An aspartate set among the nonpolar side chains of a helix marks this site on the target, a thioredoxin domain-containing protein from Prymnesium polylepis. The binder is a nanobody modelled against that helix and the strands beside it. All structures and effects on binding described here are computed, and none is measured.

Target sequence: MPSDYQAGANVLDLLDVVRWNAGNTIHRPHSSRVVEVVSAAGLEKLLAQNRLVLVAFTTRWCSRCLTLSAEFDAASALLAAANPPVVLGSVNIDDPLNRQLTTRFAILSFPVGKIFHRGRFVGDFMGGSEAHEIVAEMLTIRDDLQLAETIEFREKDEL

Starting nanobody sequence: QVQLQESGGGLVQPGGSLRLSCAASGSISSIAIMGWYRQVPGKERELVATILSGGLTNFADSARGRFTISRGNAKNTVYLQMNNLKPEDTAVYYCWSLERGGSRTETWGQGTQVTVSS

Backbone model:
Amino acid sequence: MPSDYQAGANVLDLLDVVRWNAGNTIHRPHSSRVVEVVSAAGLEKLLAQNRLVLVAFTTRWCSRCLTLSAEFDAASALLAAANPPVVLGSVNIDDPLNRQLTTRFAILSFPVGKIFHRGRFVGDFMGGSEAHEIVAEMLTIRDDLQLAETIEFREKDEL
Amino acid sequence: QVQLQESGGGLVQPGGSLRLSCAASGSISSIAIMGWYRQVPGKERELVATILSGGLTNFADSARGRFTISRGNAKNTVYLQMNNLKPEDTAVYYCWSLERGGSRTETWGQGTQVTVSS
Repeated sequence: MPSDYQAGANVLDLLDVVRWNAGNTIHRPHSSRVVEVVSAAGLEKLLAQNRLVLVAFTTRWCSRCLTLSAEFDAASALLAAANPPVVLGSVNIDDPLNRQLTTRFAILSFPVGKIFHRGRFVGDFMGGSEAHEIVAEMLTIRDDLQLAETIEFREKDEL
Repeated sequence: QVQLQESGGGLVQPGGSLRLSCAASGSISSIAIMGWYRQVPGKERELVATILSGGLTNFADSARGRFTISRGNAKNTVYLQMNNLKPEDTAVYYCWSLERGGSRTETWGQGTQVTVSS
């Protein structure tokens, strides 16, 4: 739903809506490794297949989301090439198949980044929004999570 | 070197709540993980909860859902909020930290007693 949609819309306004949906926020450069999530099932698959994932929740009418999209594109290639990799995903909540995810994750504002490790939500991304800041923070989180894996909780004890 | 100081232990009835605090001082910028262990006499210390420098948290199954771990505004204080306490939560609780890098230096607080009894 465009926020600038004028009262008294005509045919050119309808074509403008189609043109708007073909705008820069949907198309990613070839070098991007951002995984576009198109459903709740798609999110589950992304999280099952990747050990550490940062997911950005966005809407097309959010100017900060547009800026973040470019930064995600740049960061994603560097993070995907890391060893072990960090995967960046994007959920656009304007897609009806994604809308239920806003309730599931209690999303109140955009953009917001959510971090998943070994398929579980582990916290919100609180780093900076420029590509180099995203890369640095996620690599630190990756390394700290690896360190945390060396310490044991007593969960598989007495069955 | 890192130094840790706990507070907030005490005696509480079953079903009650306590909040433990741990203040870190010294060379704290190298800390990757802070957390809480507990120890019942005659048993090994067991990990209860962790918080990473980035704010990410994890919990033992016995604590999940009842305990929360958080960081203060200055980031040098960590809190363990313990709700719906049970007699089996009775233990000495130790604040603990682990530094990044090859040394992986651990630091322990002196411990604070939590007693849950009717």

Numbering is sequential along each chain and follows no antibody scheme. In the starting model, the aspartate, target Asp144, forms a salt bridge with Arg100 in the binder's CDR3 loop and a hydrogen bond with Ser53 in CDR2. Binder Ile33, Leu52, Trp96, Leu98 and Arg104 lie along the helix, while Leu56 reaches between helix and strands. Each candidate is compared with the reference, the best design up to that point.

The first candidate, G54A/L56V, is predicted to bind more tightly than the starting nanobody. In CDR2, Gly54 only grazes target Glu137, whereas the methyl group of Ala54 rests against target Ile141. Val56 keeps the leucine's contacts with target Val122 and Leu145 but gives up Ile115, Gly123 and Ile141. Elsewhere, binder Ala32 meets target Asp144, and binder Arg64 no longer lies near the like charge of target Arg120. The new nonpolar contact may help, although this comparison cannot separate the mutations. Both enter the reference.

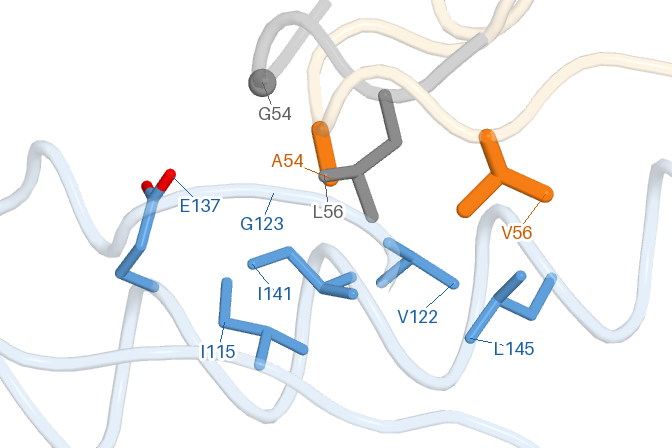
G54A/L56V beside target Ile115, Val122, Glu137, Ile141 and Leu145, with old side chains in gray, new ones in orange and target residues in blue. The close-ups each come from a single predicted structure, whose polar contacts are dashed; the discussion ignores those that don't recur across predictions.

L98A, in CDR3, is computed to be favorable. The leucine lies against target Leu147, while the alanine only brushes Leu147 and Ile151. The nanobody shifts: its framework Tyr37 gains packing and a hydrogen bond with target Glu155, its Val56 reaches target Ile141, and its Leu47, Asn58 and Ala60 leave target Phe153. A smaller side chain may let the whole binder settle better along the helix, even at the cost of local contact. The mutation is carried forward.

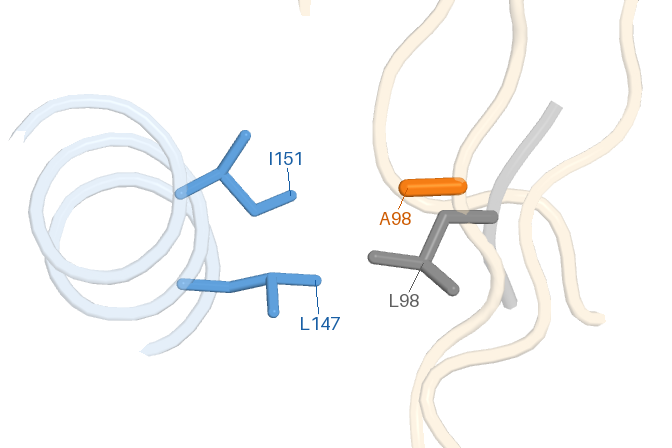
L98A with target Leu147 and Ile151.

At the same position, A98H ranks worse. Histidine makes fuller contact with target Leu147 and Ile151 than alanine does, but the pose moves. Binder Tyr37 parts from target Glu155, and binder Thr57 loses a hydrogen bond to the backbone of target Val122. Bulk here seems to cost more elsewhere than it gains locally, and Ala98 stays.

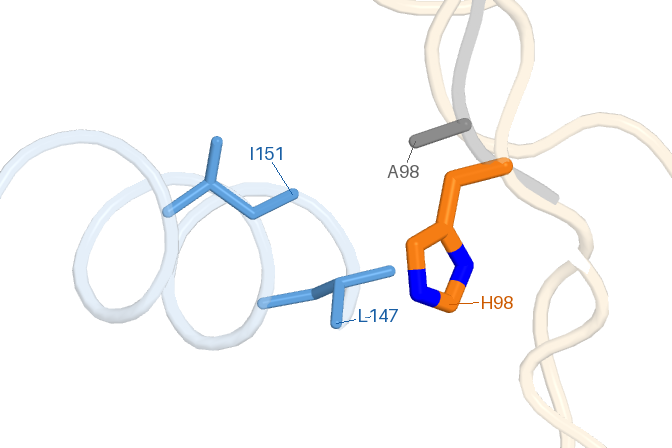
A98H next to target Leu147 and Ile151.

The CDR2 mutation L52R is predicted to be severely damaging. Leu52 sits against target Asp144 and Leu145, and with arginine the nanobody has no reliable placement, so its contacts cannot be read. A nearby aspartate might seem to invite a positive charge, but the position probably needs a compact nonpolar group that fits against the helix.

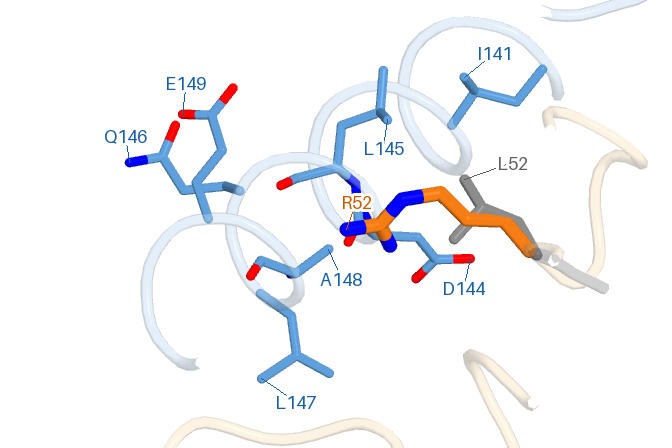
L52R superimposed on the reference pose, near target Ile141, Asp144, Leu145 and Ala148.

L52F/T57Y ranks far worse than the reference. In a shifted pose, Phe52 contacts target Leu145 and Ala148, where leucine covers Asp144 and Leu145. Binder Thr57 hydrogen-bonds to the backbone of target Val122 through both its main chain and its side chain, whereas Tyr57 merely leans on that valine. Hydrogen bonds to a strand require close alignment, which either aromatic ring could disturb. Neither mutation is kept.

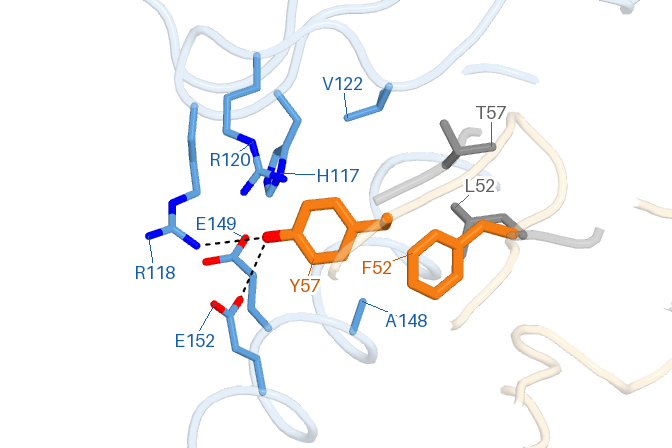
L52F/T57Y among target His117, Arg120, Val122, Ala148, Glu149 and Glu152.

In CDR3, R100N is predicted to diminish binding greatly. The salt bridge to target Asp144 becomes a hydrogen bond from a shorter, neutral amide. Hydrogen bonds from binder Tyr37 to target Glu155 and from the binder's Thr57 side chain to target Val122 also disappear. A polar contact alone apparently cannot replace the charge and reach of arginine.

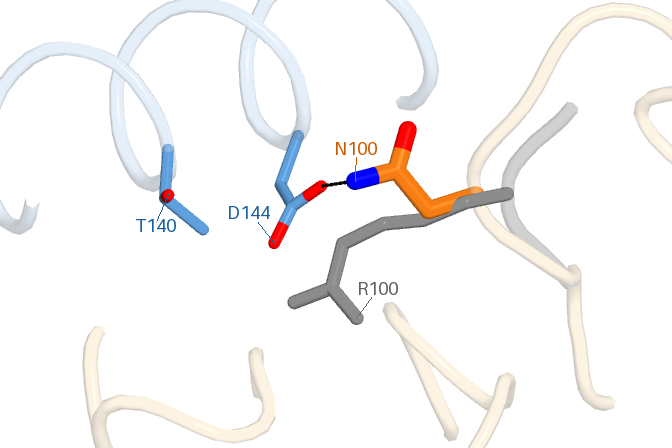
R100N with target Thr140 and Asp144.

The reversion A54G is computed to be unfavorable. Without the methyl group, position 54 loses its packing against target Ile141 and only skims Asp124 and Glu137. Binder Ser53 gains a hydrogen bond to target Asp144 and binder Val56 reaches target Ile115, but these do not compensate. Because Val56 is unchanged, this candidate isolates a benefit of Ala54, plausibly from nonpolar contact or a less flexible loop.

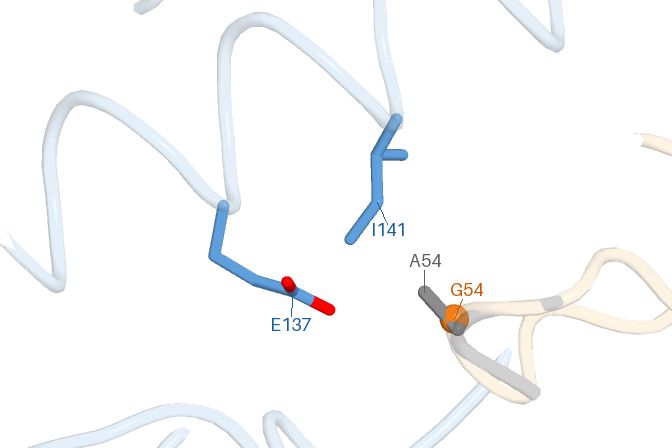
A54G beside target Glu137 and Ile141.

The candidate carrying A98Q/R100K is predicted to bind far more weakly. In the reference, Ala98 lightly touches target Leu147 and Ile151 and Arg100 pairs with target Asp144, but the candidate yields no trustworthy pose for comparison. Glutamine adds polar bulk opposite a nonpolar patch, and lysine changes the shape of the charged group. Either could contribute, and both are set aside.

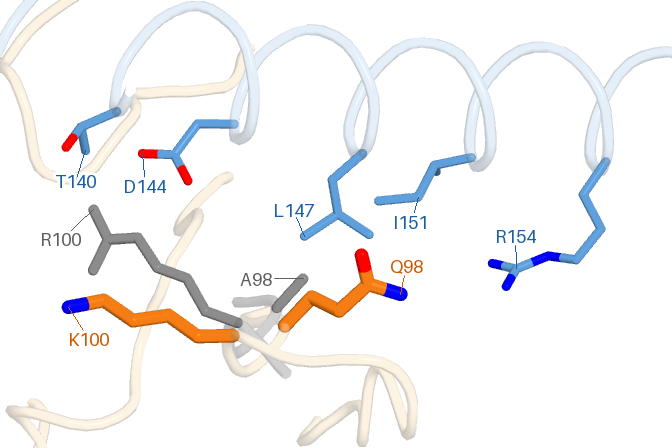
A98Q/R100K with target Thr140, Asp144, Leu147, Ile151 and Arg154.

I33H, in CDR1, is computed to be highly unfavorable. Ile33 rests on target Leu147 and Ala148, while the histidine variant cannot be placed with confidence. A flat, polar ring is presumably a poor match for this aliphatic stretch of helix, though there are no new contacts to confirm that reading.

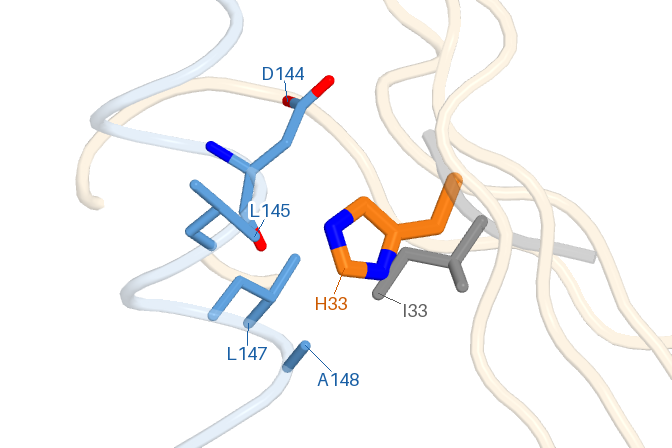
I33H near target Asp144, Leu145, Leu147 and Ala148.

S53N is predicted to be tolerated, ranking about level with the reference. Ser53 by now makes only glancing contact with target Asp144, and asparagine finds no lasting partner. This CDR2 side chain appears to contribute little, and the reference keeps serine.

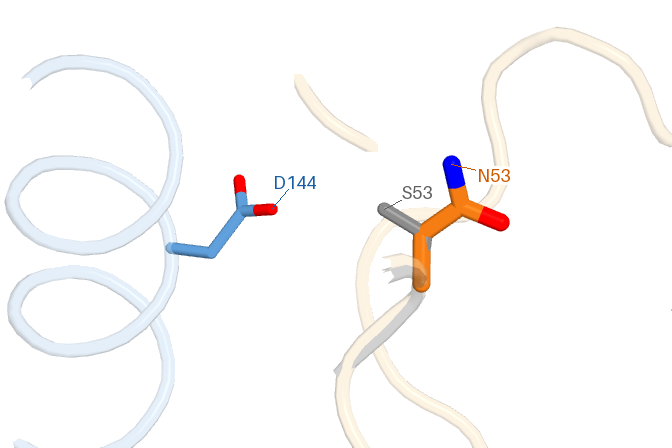
S53N and target Asp144.

A54N/V56L is predicted to be strongly damaging. Asn54 still contacts target Ile141, and Leu56 adds target Ile115 and Gly123 to the valine's Val122 and Ile141. However, binder Tyr37 loses its hydrogen bond to target Glu155, as does the side chain of binder Thr57 to target Val122. The larger pair may push CDR2 out of alignment, or the amide may sit poorly against isoleucine. The share of each mutation is unresolved.

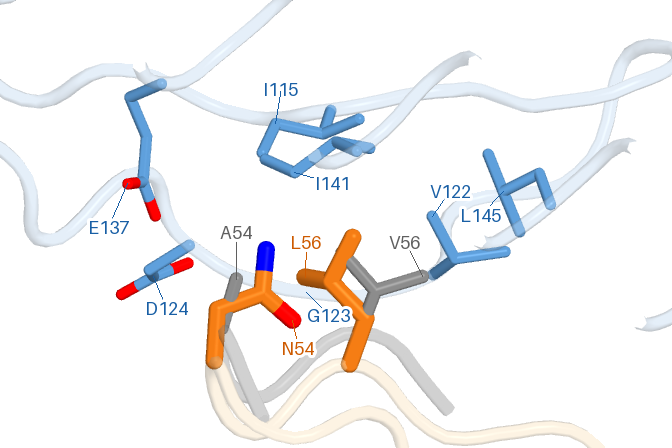
A54N/V56L among target Ile115, Val122, Gly123, Ile141 and Leu145.

With R100K/R104T, the nanobody ranks worse. Lys100 retains a salt bridge to target Asp144, and Thr104 touches target Leu147 as the arginine does. The losses lie outside CDR3: binder Ala32 leaves target Asp144, and binder Thr57 loses its side-chain hydrogen bond to target Val122. Arginine's broad guanidinium group may hold the aspartate in a better geometry than lysine can, although the second mutation clouds that inference.

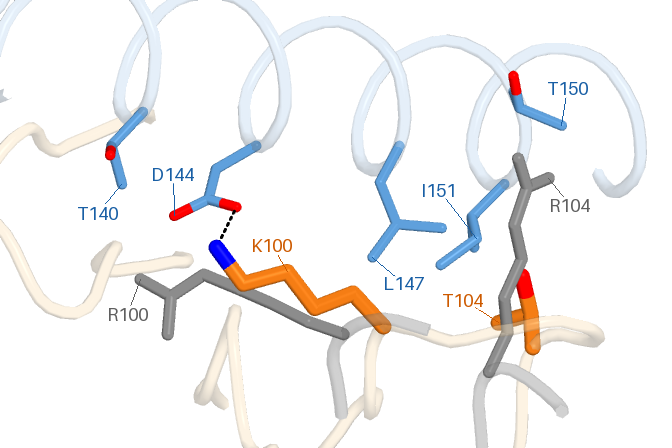
R100K/R104T with target Thr140, Asp144, Leu147, Thr150 and Ile151.

I33V is predicted to boost binding. Valine keeps the branched, nonpolar character of isoleucine with one carbon fewer, and only brushes target Leu147 and Ala148. Packing appears elsewhere, with binder Leu47 on target Glu152, binder Leu52 on target Ile141 and binder Ala98 on target Leu147. The trimmed side chain may allow these residues to approach the helix. The binder's Tyr37 and Thr57 side chains lose their hydrogen bonds to target Glu155 and Val122 here too, so those losses alone cannot explain the earlier setbacks. Val33 joins the reference.

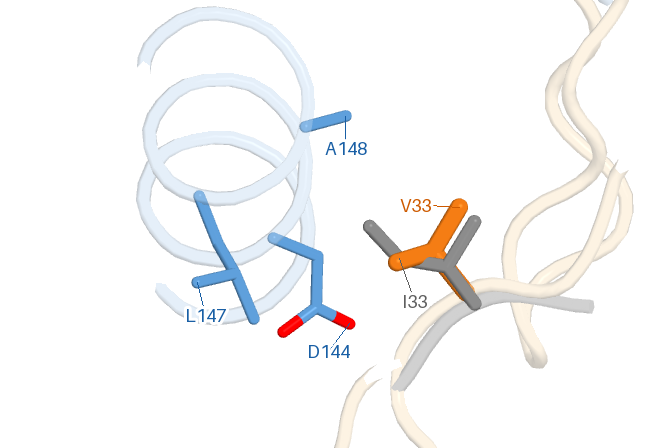
I33V beside target Asp144, Leu147 and Ala148.

S53A ranks about the same as this new reference. The serine's marginal contact with target Asp144 vanishes, and alanine makes no consistent contact of its own. As with asparagine, the result suggests that the hydroxyl is dispensable. The mutation is not adopted.

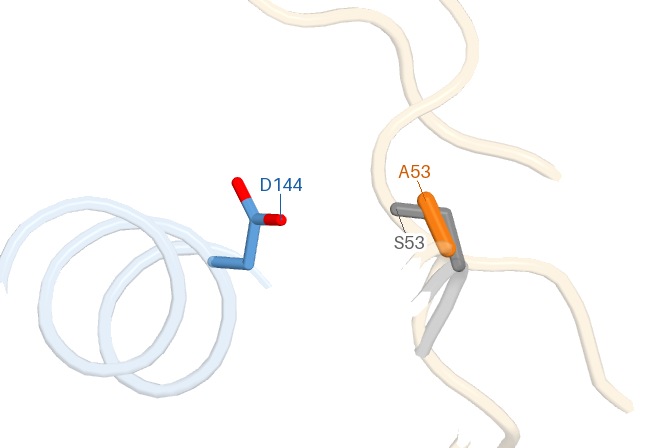
S53A with target Asp144.

V33P is predicted to diminish binding sharply. Valine's light contact with target Leu147 and Ala148 gives way to a model with no dependable pose. Proline is similar in size but restricts the backbone and removes its amide hydrogen, so it may distort the end of CDR1. Compactness alone seems insufficient here, and Val33 remains.

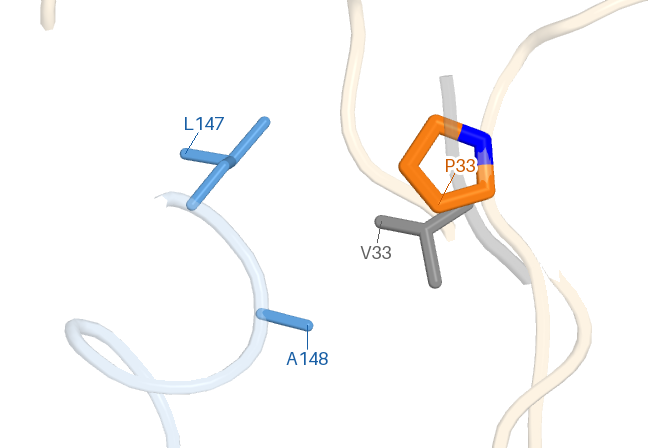
V33P overlaid on the reference pose, with target Leu147 and Ala148.

In CDR3, S103R is computed to be neutral. Neither serine nor arginine engages the target persistently, so the added charge probably faces solvent. Binder Val33 and Trp96 gain contact with target Ala148 without a clear benefit, and the reference is unchanged.

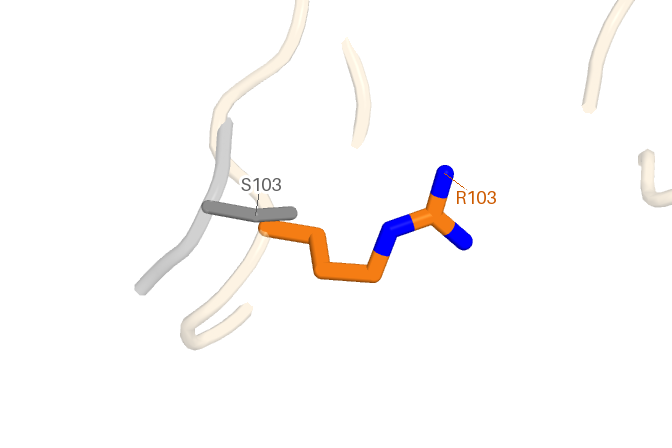
S103R, with no target residue near enough to be drawn.

The CDR1 mutation I28T leaves the ranking essentially unchanged. Position 28 has no stable contact with the target as either isoleucine or threonine, which likely explains its indifference to polarity. Binder Val33 again picks up target Ala148, but the mutation is not retained.

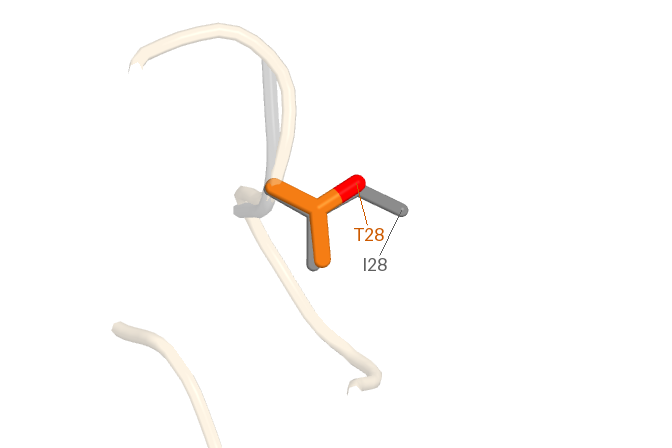
I28T, with no target residue within drawing range.

R104S is predicted to be tolerated, with no clear gain or loss. Arg104 lies against target Leu147, and the short serine gives up that contact, which therefore seems to matter little. This hints that lysine is the costly part of R100K/R104T, although both the substitution at 104 and the reference differ. Arg104 stays.

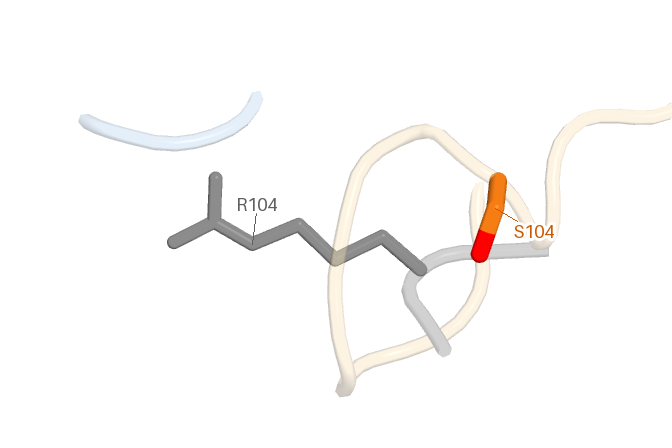
R104S, with the earlier binder superimposed on the new pose and no target residue close enough to show.

The best design overall is I33V/G54A/L56V/L98A, which ranks far better than the starting nanobody and has a confidently predicted interface.

Final nanobody sequence: QVQLQESGGGLVQPGGSLRLSCAASGSISSIAVMGWYRQVPGKERELVATILSAGVTNFADSARGRFTISRGNAKNTVYLQMNNLKPEDTAVYYCWSAERGGSRTETWGQGTQVTVSS

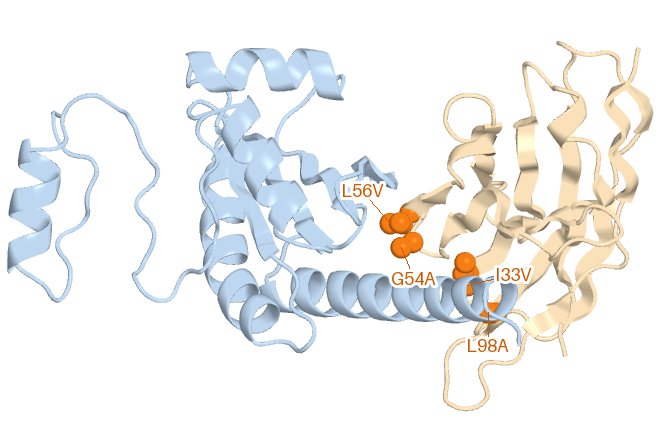
The whole final complex, with the target in pale blue, the binder in pale orange and side chains that differ from the start as orange spheres.

Against this target, the predictions favor a binder that pairs Arg100 with target Asp144 and covers the surrounding helix with compact nonpolar side chains. Binder Leu52 spans target Ile141, Asp144 and Leu145, binder Ala54 supplies a methyl group to target Ile141, and binder Val56 bridges target Ile141 and Val122. Next to it, the Thr57 backbone hydrogen-bonds to the target strand at Val122. Opposite target Leu147, Ala148 and Ile151, the preferred binder residues are valine at 33 and alanine at 98. The final model also has binder Trp96 on target Ile151 and salt bridges from binder Arg45, Asp61 and Glu106 to target Glu155, Arg120 and Arg154, respectively, though no candidate tests them.

Binder positions 28, 53, 103 and 104 accept the single substitutions tried. The predictions disfavor histidine or proline at 33, arginine at 52, glycine at 54, bulk at 98 and replacement of Arg100, as well as paired enlargements at 52 and 57 or at 54 and 56. They favor side chains that let the whole interface fit, even where a larger residue would touch more of the target.